Interviewer: The target is chorismate mutase from an Acidimicrobiia bacterium: MTDTNKDTPAEMSVIRELRRGIDDIDREIVDLLAKRIELAVEIGRLKLQQGVDLRSPDREQGLLSVVRNEADRLGLDVDLVSSWFERILEYSRARQADALDLP

The starting minibinder is: SEEEELEAAIRKFKEEVRKLRERIAEIIRRDGADSIAARARIALLRILIYELEDEIEILEEMLRRRRAARRRSS

Predicted structure:
Amino acid sequence: MTDTNKDTPAEMSVIRELRRGIDDIDREIVDLLAKRIELAVEIGRLKLQQGVDLRSPDREQGLLSVVRNEADRLGLDVDLVSSWFERILEYSRARQADALDLP
Amino acid sequence: SEEEELEAAIRKFKEEVRKLRERIAEIIRRDGADSIAARARIALLRILIYELEDEIEILEEMLRRRRAARRRSS
Repeated sequence: MTDTNKDTPAEMSVIRELRRGIDDIDREIVDLLAKRIELAVEIGRLKLQQGVDLRSPDREQGLLSVVRNEADRLGLDVDLVSSWFERILEYSRARQADALDLP
Repeated sequence: SEEEELEAAIRKFKEEVRKLRERIAEIIRRDGADSIAARARIALLRILIYELEDEIEILEEMLRRRRAARRRSS
């Protein structure tokens, strides 16, 4: 006979597994952001030693173009994802300035 | 020396790129390339790789200029 149970244990197990997968993705995003900041600070130090500007608007536009292309391939809102990375760039510059004692 | 420091940094960052590429390969082997989660993770790794390779190019140019200046001053 047909299964009449609601909220079966199998359905709840699938939901819990999906939720755990989301948690893992969130953790990875934060870890990658932290790694990105660490690398940016190290690169910034080397640039200062060589008298090279830490910021290049043209290179930042290149990065945002890659971000937009990846968002488009994933079917995500391109403008929204691009705005997330603009915030990441702002944060990265602030962390560089703090770590390198820049005004 | 600053030349030696640049050489070491370039090697380190190229190794970081290699590790990120290996991470992409592992995701594809373990989860397949088509899952939504895998595609999102791979996209984030590609963006970081692009940025690192762009920065490595800058460091390599700095190294080339320093080497050229040293040869002219000798």

Where do they meet?

Designer: Two binder helices lie against a mostly helical target surface, where hydrophobic residues such as Leu32, Leu39, Ile43 and Leu46 sit among charged ones such as Glu28, Lys47, Arg59 and Glu70. All structures and binding effects here are computed, with none tested experimentally.

Interviewer: Binder Leu48, in the second helix, rests against target Arg36. Does alanine in its place leave binding intact?

Designer: No, it impairs predicted binding. Alanine makes no steady contact, probably being too short to reach Arg36.

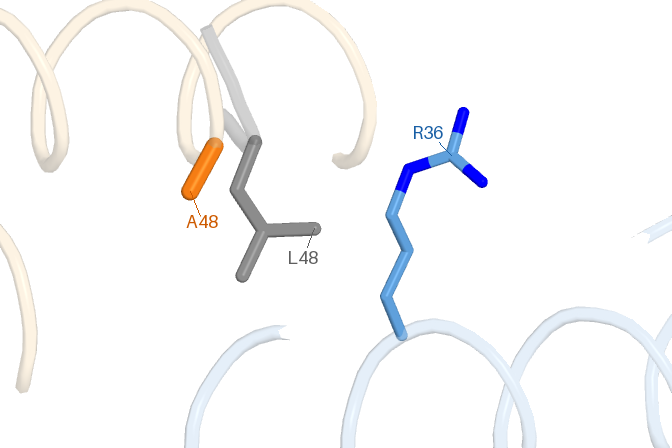
Alanine replacing Leu48 near Arg36, with the old side chain gray, the new one orange and target residues blue. Throughout, dashed lines are the polar contacts of just the one model drawn; the text goes by what most predictions agree on, which may be fewer bonds.

Interviewer: Binder Leu6 and Arg66 graze target Gln50, and Asp54 pairs with target Arg59. Do phenylalanine at 6, glutamine at 54 and isoleucine at 66 improve binding?

Designer: Yes, predicted binding goes up, making this variant the reference, our basis for further substitutions. Phe6 packs against target Leu46 and Gln50, while Ile66 and binder Glu2 also engage Gln50. That may outweigh the lost salt bridge, though no substitution is isolated.

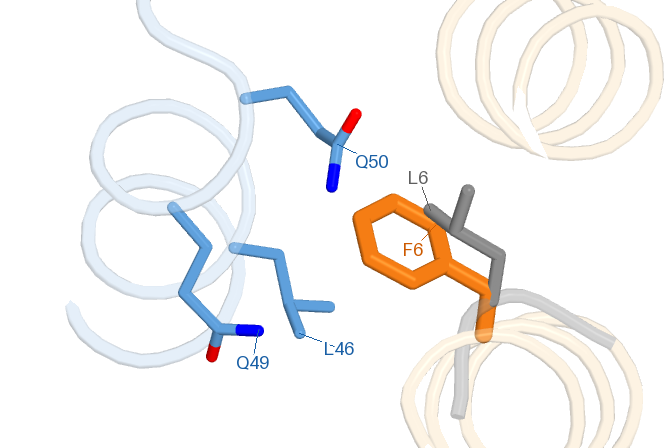
Phenylalanine replacing Leu6, beside target Leu46, Gln49 and Gln50.

Interviewer: Glu2, in the first helix, hydrogen-bonds to target Gln50. Does binding survive tyrosine in its place?

Designer: It weakens in the model. The ring lies against target Gln49, apparently poor compensation for losing that bond and binder Glu5's contact with target Leu46.

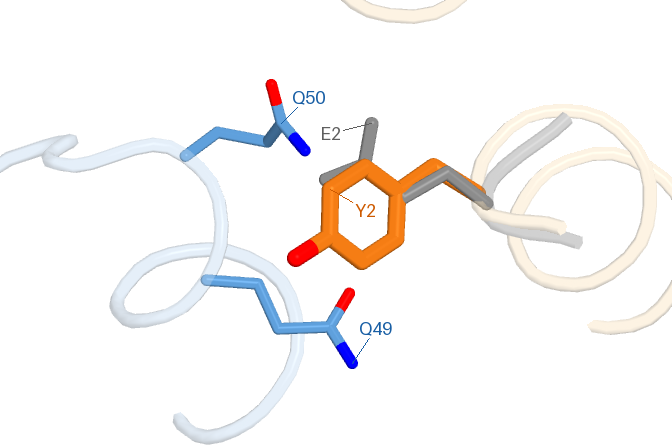
Tyrosine replacing Glu2, near target Gln49 and Gln50.

Interviewer: Phe6 covers target Leu46 and Gln50, and Ala43 meets target Glu70. How would binding shift with glutamine at 6 and tryptophan at 43?

Designer: It would likely weaken sharply, and no reliable complex emerges. Lost aromatic packing or crowding at 43 could be responsible.

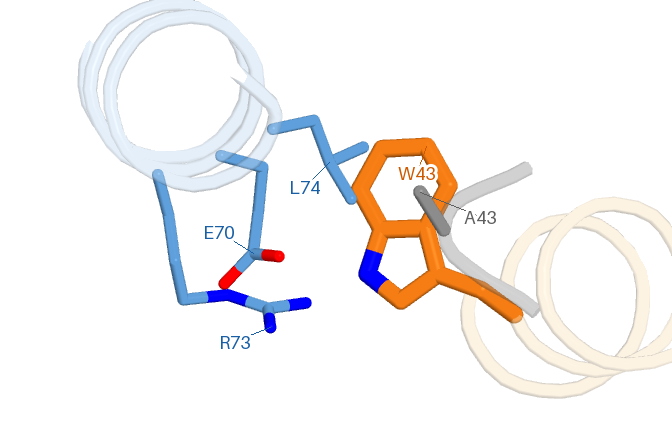
Tryptophan replacing Ala43, near target Glu70, Arg73 and Leu74.

Interviewer: Does aspartate alone in place of Ala43, against that same Glu70, leave binding intact?

Designer: No, predicted binding falls steeply, and the binder's placement becomes uncertain. A carboxylate there probably repels Glu70.

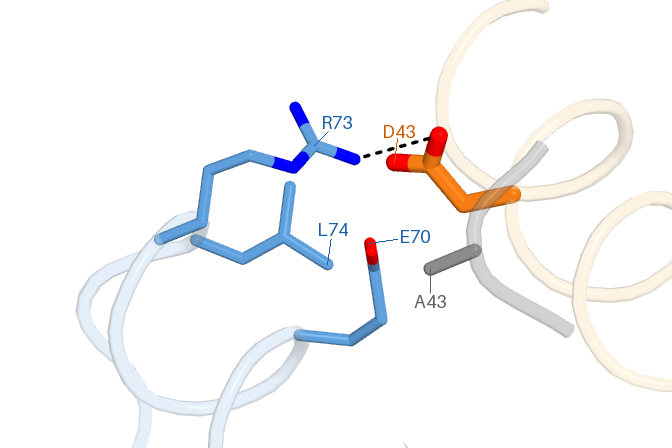
Aspartate replacing Ala43, near target Glu70, Arg73 and Leu74.

Interviewer: Binder Arg23 pairs with target Glu28, while Glu55 pairs with target Lys47 and touches Ile43. Do glutamine at 23 and leucine at 55 improve binding?

Designer: No, the prediction is far worse, without a dependable arrangement. Both charges disappear together, so I can't blame either alone.

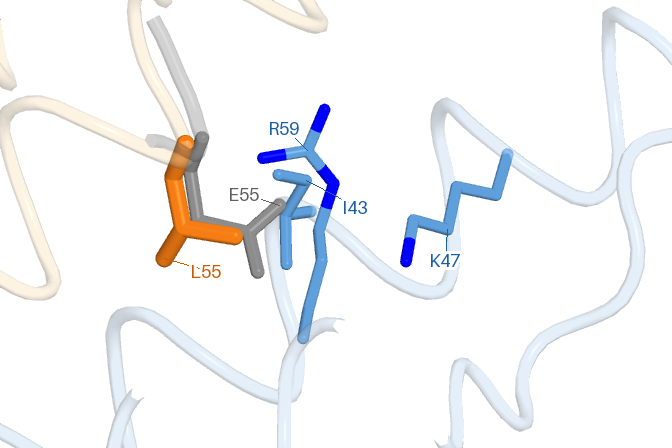
Leucine replacing Glu55, near target Ile43, Lys47 and Arg59.

Interviewer: Binder Leu44 touches target Ile29. Does binding survive alanine there intact?

Designer: No, it is predicted to weaken. Alanine only brushes target Leu32, suggesting this hydrophobic patch needs a longer side chain.

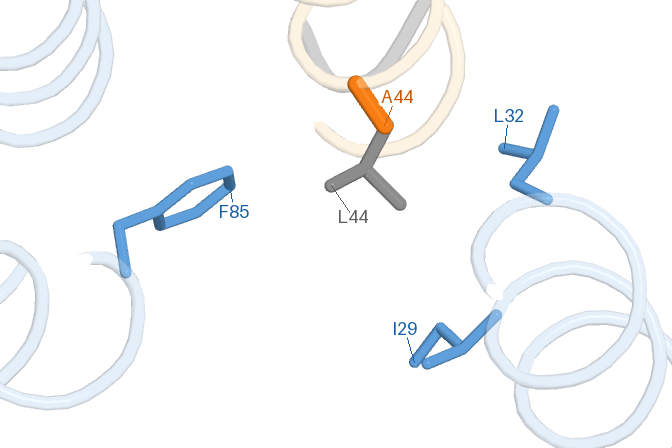
Alanine replacing Leu44, near target Ile29, Leu32 and Phe85.

Interviewer: Besides Leu44 on Ile29, binder Leu45 meets target Leu32, and Tyr50 covers target Gly62, Leu63 and Val66. How would binding shift with glycine at 44, glutamine at 45 and histidine at 50?

Designer: It would likely drop greatly, and the model finds no convincing fit. All reduce hydrophobic surface, and glycine may also loosen the helix.

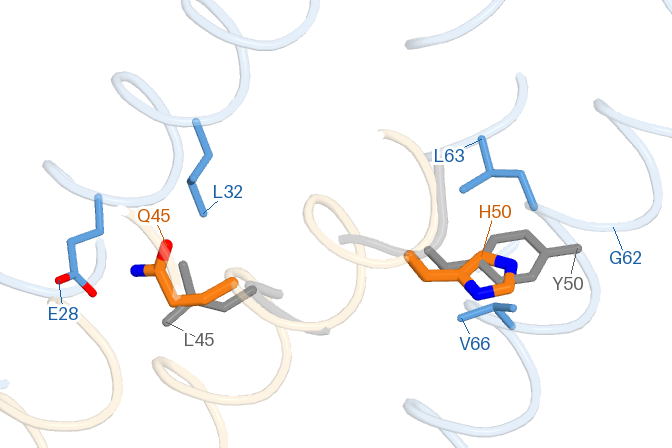
Histidine replacing Tyr50 and glutamine replacing Leu45, with target Glu28, Leu32, Gly62, Leu63 and Val66.

Interviewer: Binder Arg41 touches target Ile25 and forms a salt bridge with Glu28. Does methionine in its place leave binding intact?

Designer: Yes, and it improves the prediction, giving a new reference. Methionine packs against Glu28. An uncharged chain may suit this partly hydrophobic spot, though the contacts alone don't explain the gain.

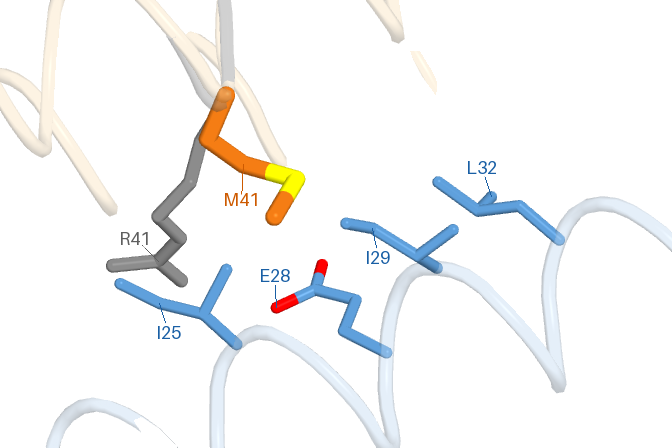
Methionine replacing Arg41, near target Ile25, Glu28, Ile29 and Leu32.

Interviewer: Binder Leu59 sits on target Ile43 and Leu46. Does isoleucine there improve binding?

Designer: No, predicted binding stays about the same, so leucine remains. Isoleucine, similarly sized and nonpolar, keeps both contacts.

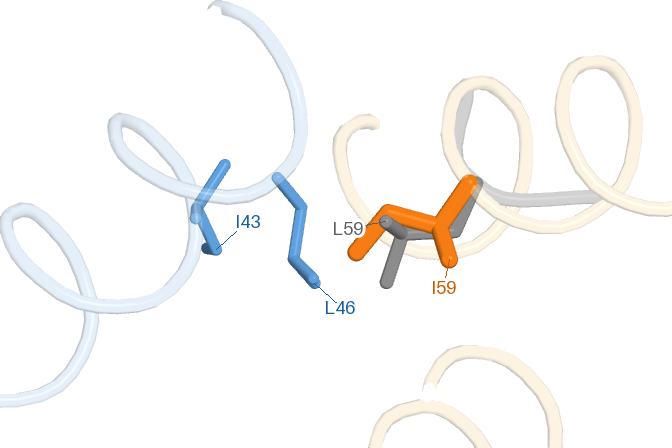
Isoleucine replacing Leu59, against target Ile43 and Leu46.

Interviewer: Binder Leu20 grazes target Leu32, and Ile58 lies against target Lys47 and Arg59. Does binding survive tyrosine at 20 and aspartate at 58?

Designer: Yes, and it improves in the model, so both enter the reference. Tyr20 packs on Leu32, and Asp58 forms salt bridges with both positive residues. Binder Lys12, Glu16 and Leu44 gain contacts too. Fuller packing and matched charge could each contribute.

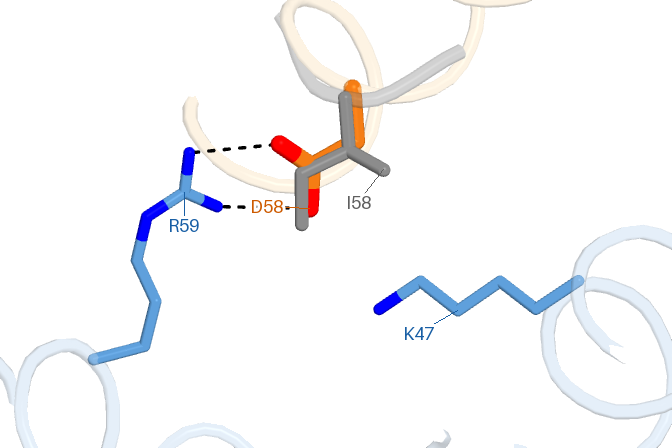
Aspartate replacing Ile58, beside target Lys47 and Arg59.

Interviewer: Binder Ala40 just reaches target Leu74. How would binding shift with glycine?

Designer: It would probably not shift, and alanine stays. The contact remains marginal, so the methyl group seems to add little.

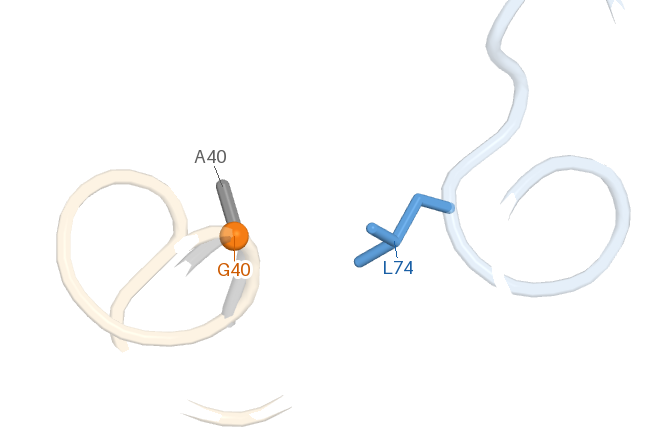
Glycine replacing Ala40, near target Leu74.

Interviewer: Binder Ala9 skims target Glu42 and Leu46, and Phe13 sits on target Leu39 and Ile43. Do asparagine at 9 and tryptophan at 13 leave binding intact?

Designer: No, they badly impair predicted binding. Asn9 meets Leu46, while Trp13 trades Ile43 for target Glu38 and Glu42, keeping Leu39. Binder Leu44 also loses target Leu32. Either a polar amide beside leucine or the larger ring may fit poorly.

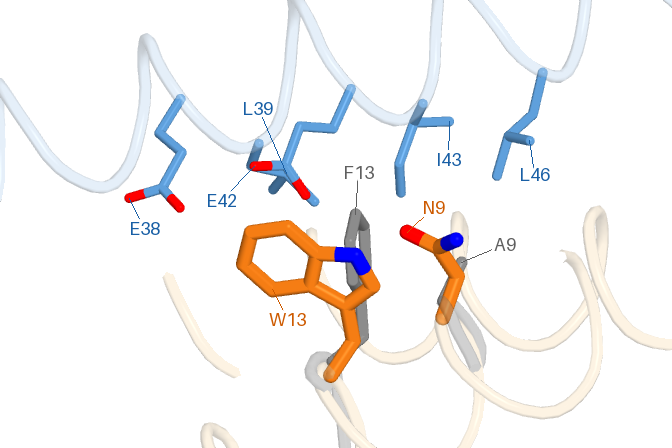
Tryptophan replacing Phe13 and asparagine replacing Ala9, with target Glu38, Leu39, Glu42, Ile43 and Leu46.

Interviewer: Binder Lys12 pairs with target Glu38 and Glu42. Ala43 touches target Glu70, and Arg46 pairs with it, close to target Arg73. Do serine at 12 and tyrosines at 43 and 46 improve binding?

Designer: No, the prediction is much worse. Ser12 loses contact, and Tyr46 touches Glu70 without a salt bridge. Tyr43 reaches target Leu74, Phe85 and the Val67 backbone, but binder Tyr20 and Leu44 leave target Leu32. Added bulk may displace the binder, and the lost charges could matter too.

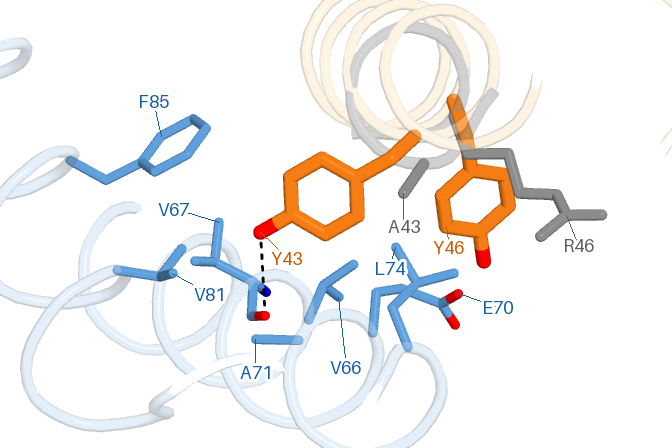
Tyrosines replacing Ala43 and Arg46, with target Val66, Val67, Glu70, Leu74 and Phe85.

Interviewer: Binder Arg30 has no lasting target contact, while Glu55 touches target Ile43 and pairs with Lys47. Does binding survive valine at 30 and aspartate at 55?

Designer: Yes, predicted binding improves, and this becomes the reference. Val30 makes no steady contact, and Asp55 keeps Ile43 but loses the salt bridge. The contacts don't explain the improvement.

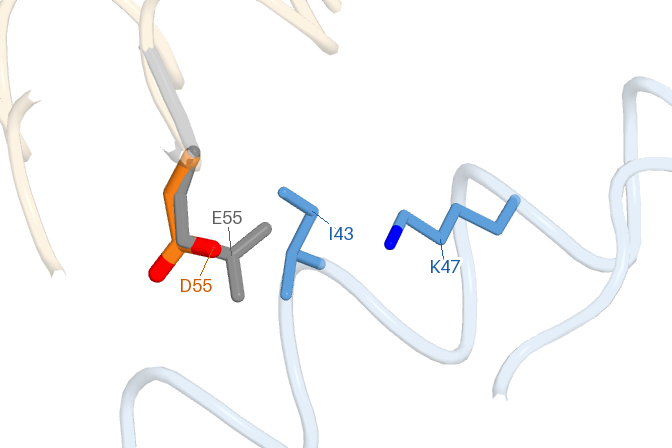
Aspartate replacing Glu55, near target Ile43 and Lys47.

Interviewer: How would binding shift with serine in place of Ala40, which brushes target Leu74?

Designer: Probably very little, so the reference stands. Serine also just brushes Leu74, though binder Leu44 loses target Ile29. This position seems tolerant of small residues.

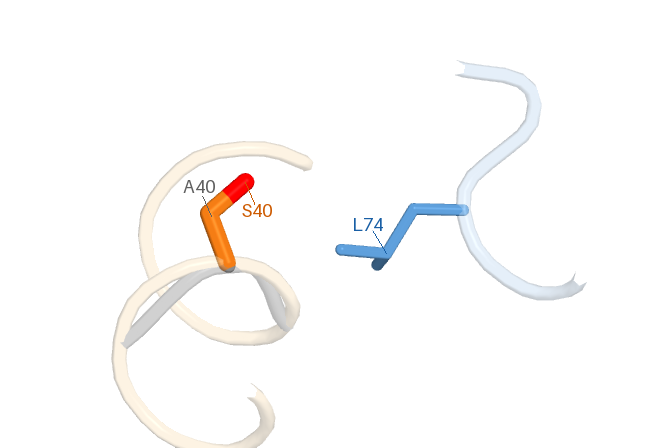
Serine replacing Ala40, near target Leu74.

Interviewer: Binder Phe13 contacts target Leu39, Glu42 and Ile43, and Ile47 contacts target Val67, Glu70 and Phe85. Do tryptophan at 13 and arginine at 47 leave binding intact?

Designer: No, predicted binding suffers heavily, with no trustworthy placement. Arginine may bury a charge among hydrophobic residues, but Trp13 appears in another much weaker variant, so either could be responsible.

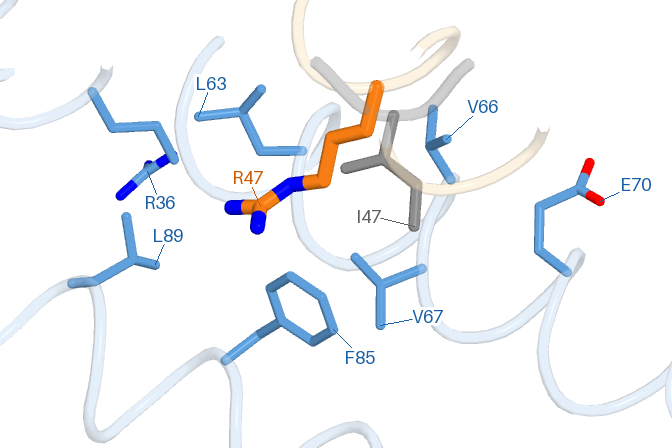
Arginine replacing Ile47, with target residues including Val67, Glu70 and Phe85.

Interviewer: Binder Lys12 pairs with target Glu38 and Glu42 and touches Leu39, while Tyr20 covers target Leu32. Do tryptophan at 12 and histidine at 20 improve binding?

Designer: No, predicted binding stays about the same, and neither is kept. Trp12 lies across lysine's former partners, while His20 only grazes Leu32 and several other contacts lapse. Ring packing may compensate for the lost salt bridges.

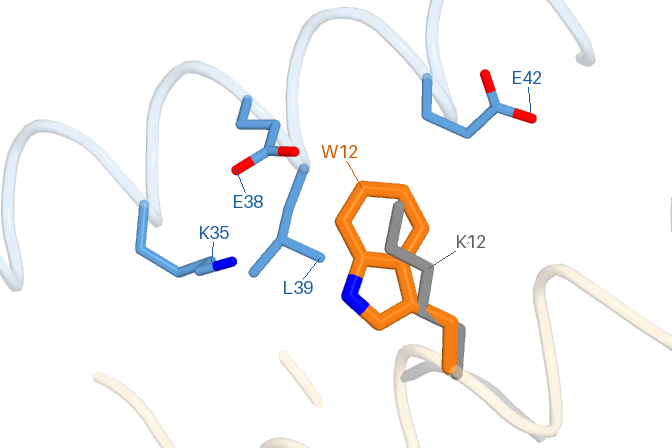
Tryptophan replacing Lys12, near target Lys35, Glu38, Leu39 and Glu42.

Interviewer: Which design comes out best overall?

Designer: The one carrying Phe6, Tyr20, Val30, Met41, Gln54, Asp55, Asp58 and Ile66. It is predicted to bind far better than the start, with a confidently modelled interface: SEEEEFEAAIRKFKEEVRKYRERIAEIIRVDGADSIAARAMIALLRILIYELEQDIEDLEEMLRRIRAARRRSS

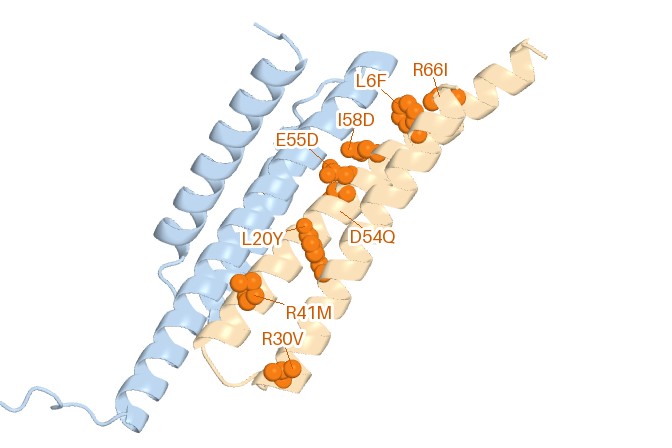
The final complex, with the target pale blue, the binder pale orange and side chains differing from the start as orange spheres.

Interviewer: What does this target want from a binder?

Designer: The predictions favor a hydrophobic center. Single substitutions support leucines at binder positions 44 and 48, around target Leu32 and Arg36, and methionine at 41. Combined variants suggest keeping Phe13, Leu45, Ile47 and Tyr50, with aromatic rings at 6 and 20. Position 59 takes leucine or isoleucine.

Around that center, they favor binder Glu2 bonding to target Gln50 and, less certainly, complementary charges: binder Asp58 between target Lys47 and Arg59, Arg23 by target Glu28, and Arg46 by target Glu70. Salt bridges at 41, 54 and 55 appear dispensable.

They disfavor shortening the central leucines or putting an acid at 43. Large rings at 43, tryptophan at 13 and arginine at 47 also look risky, although those appear only alongside other substitutions.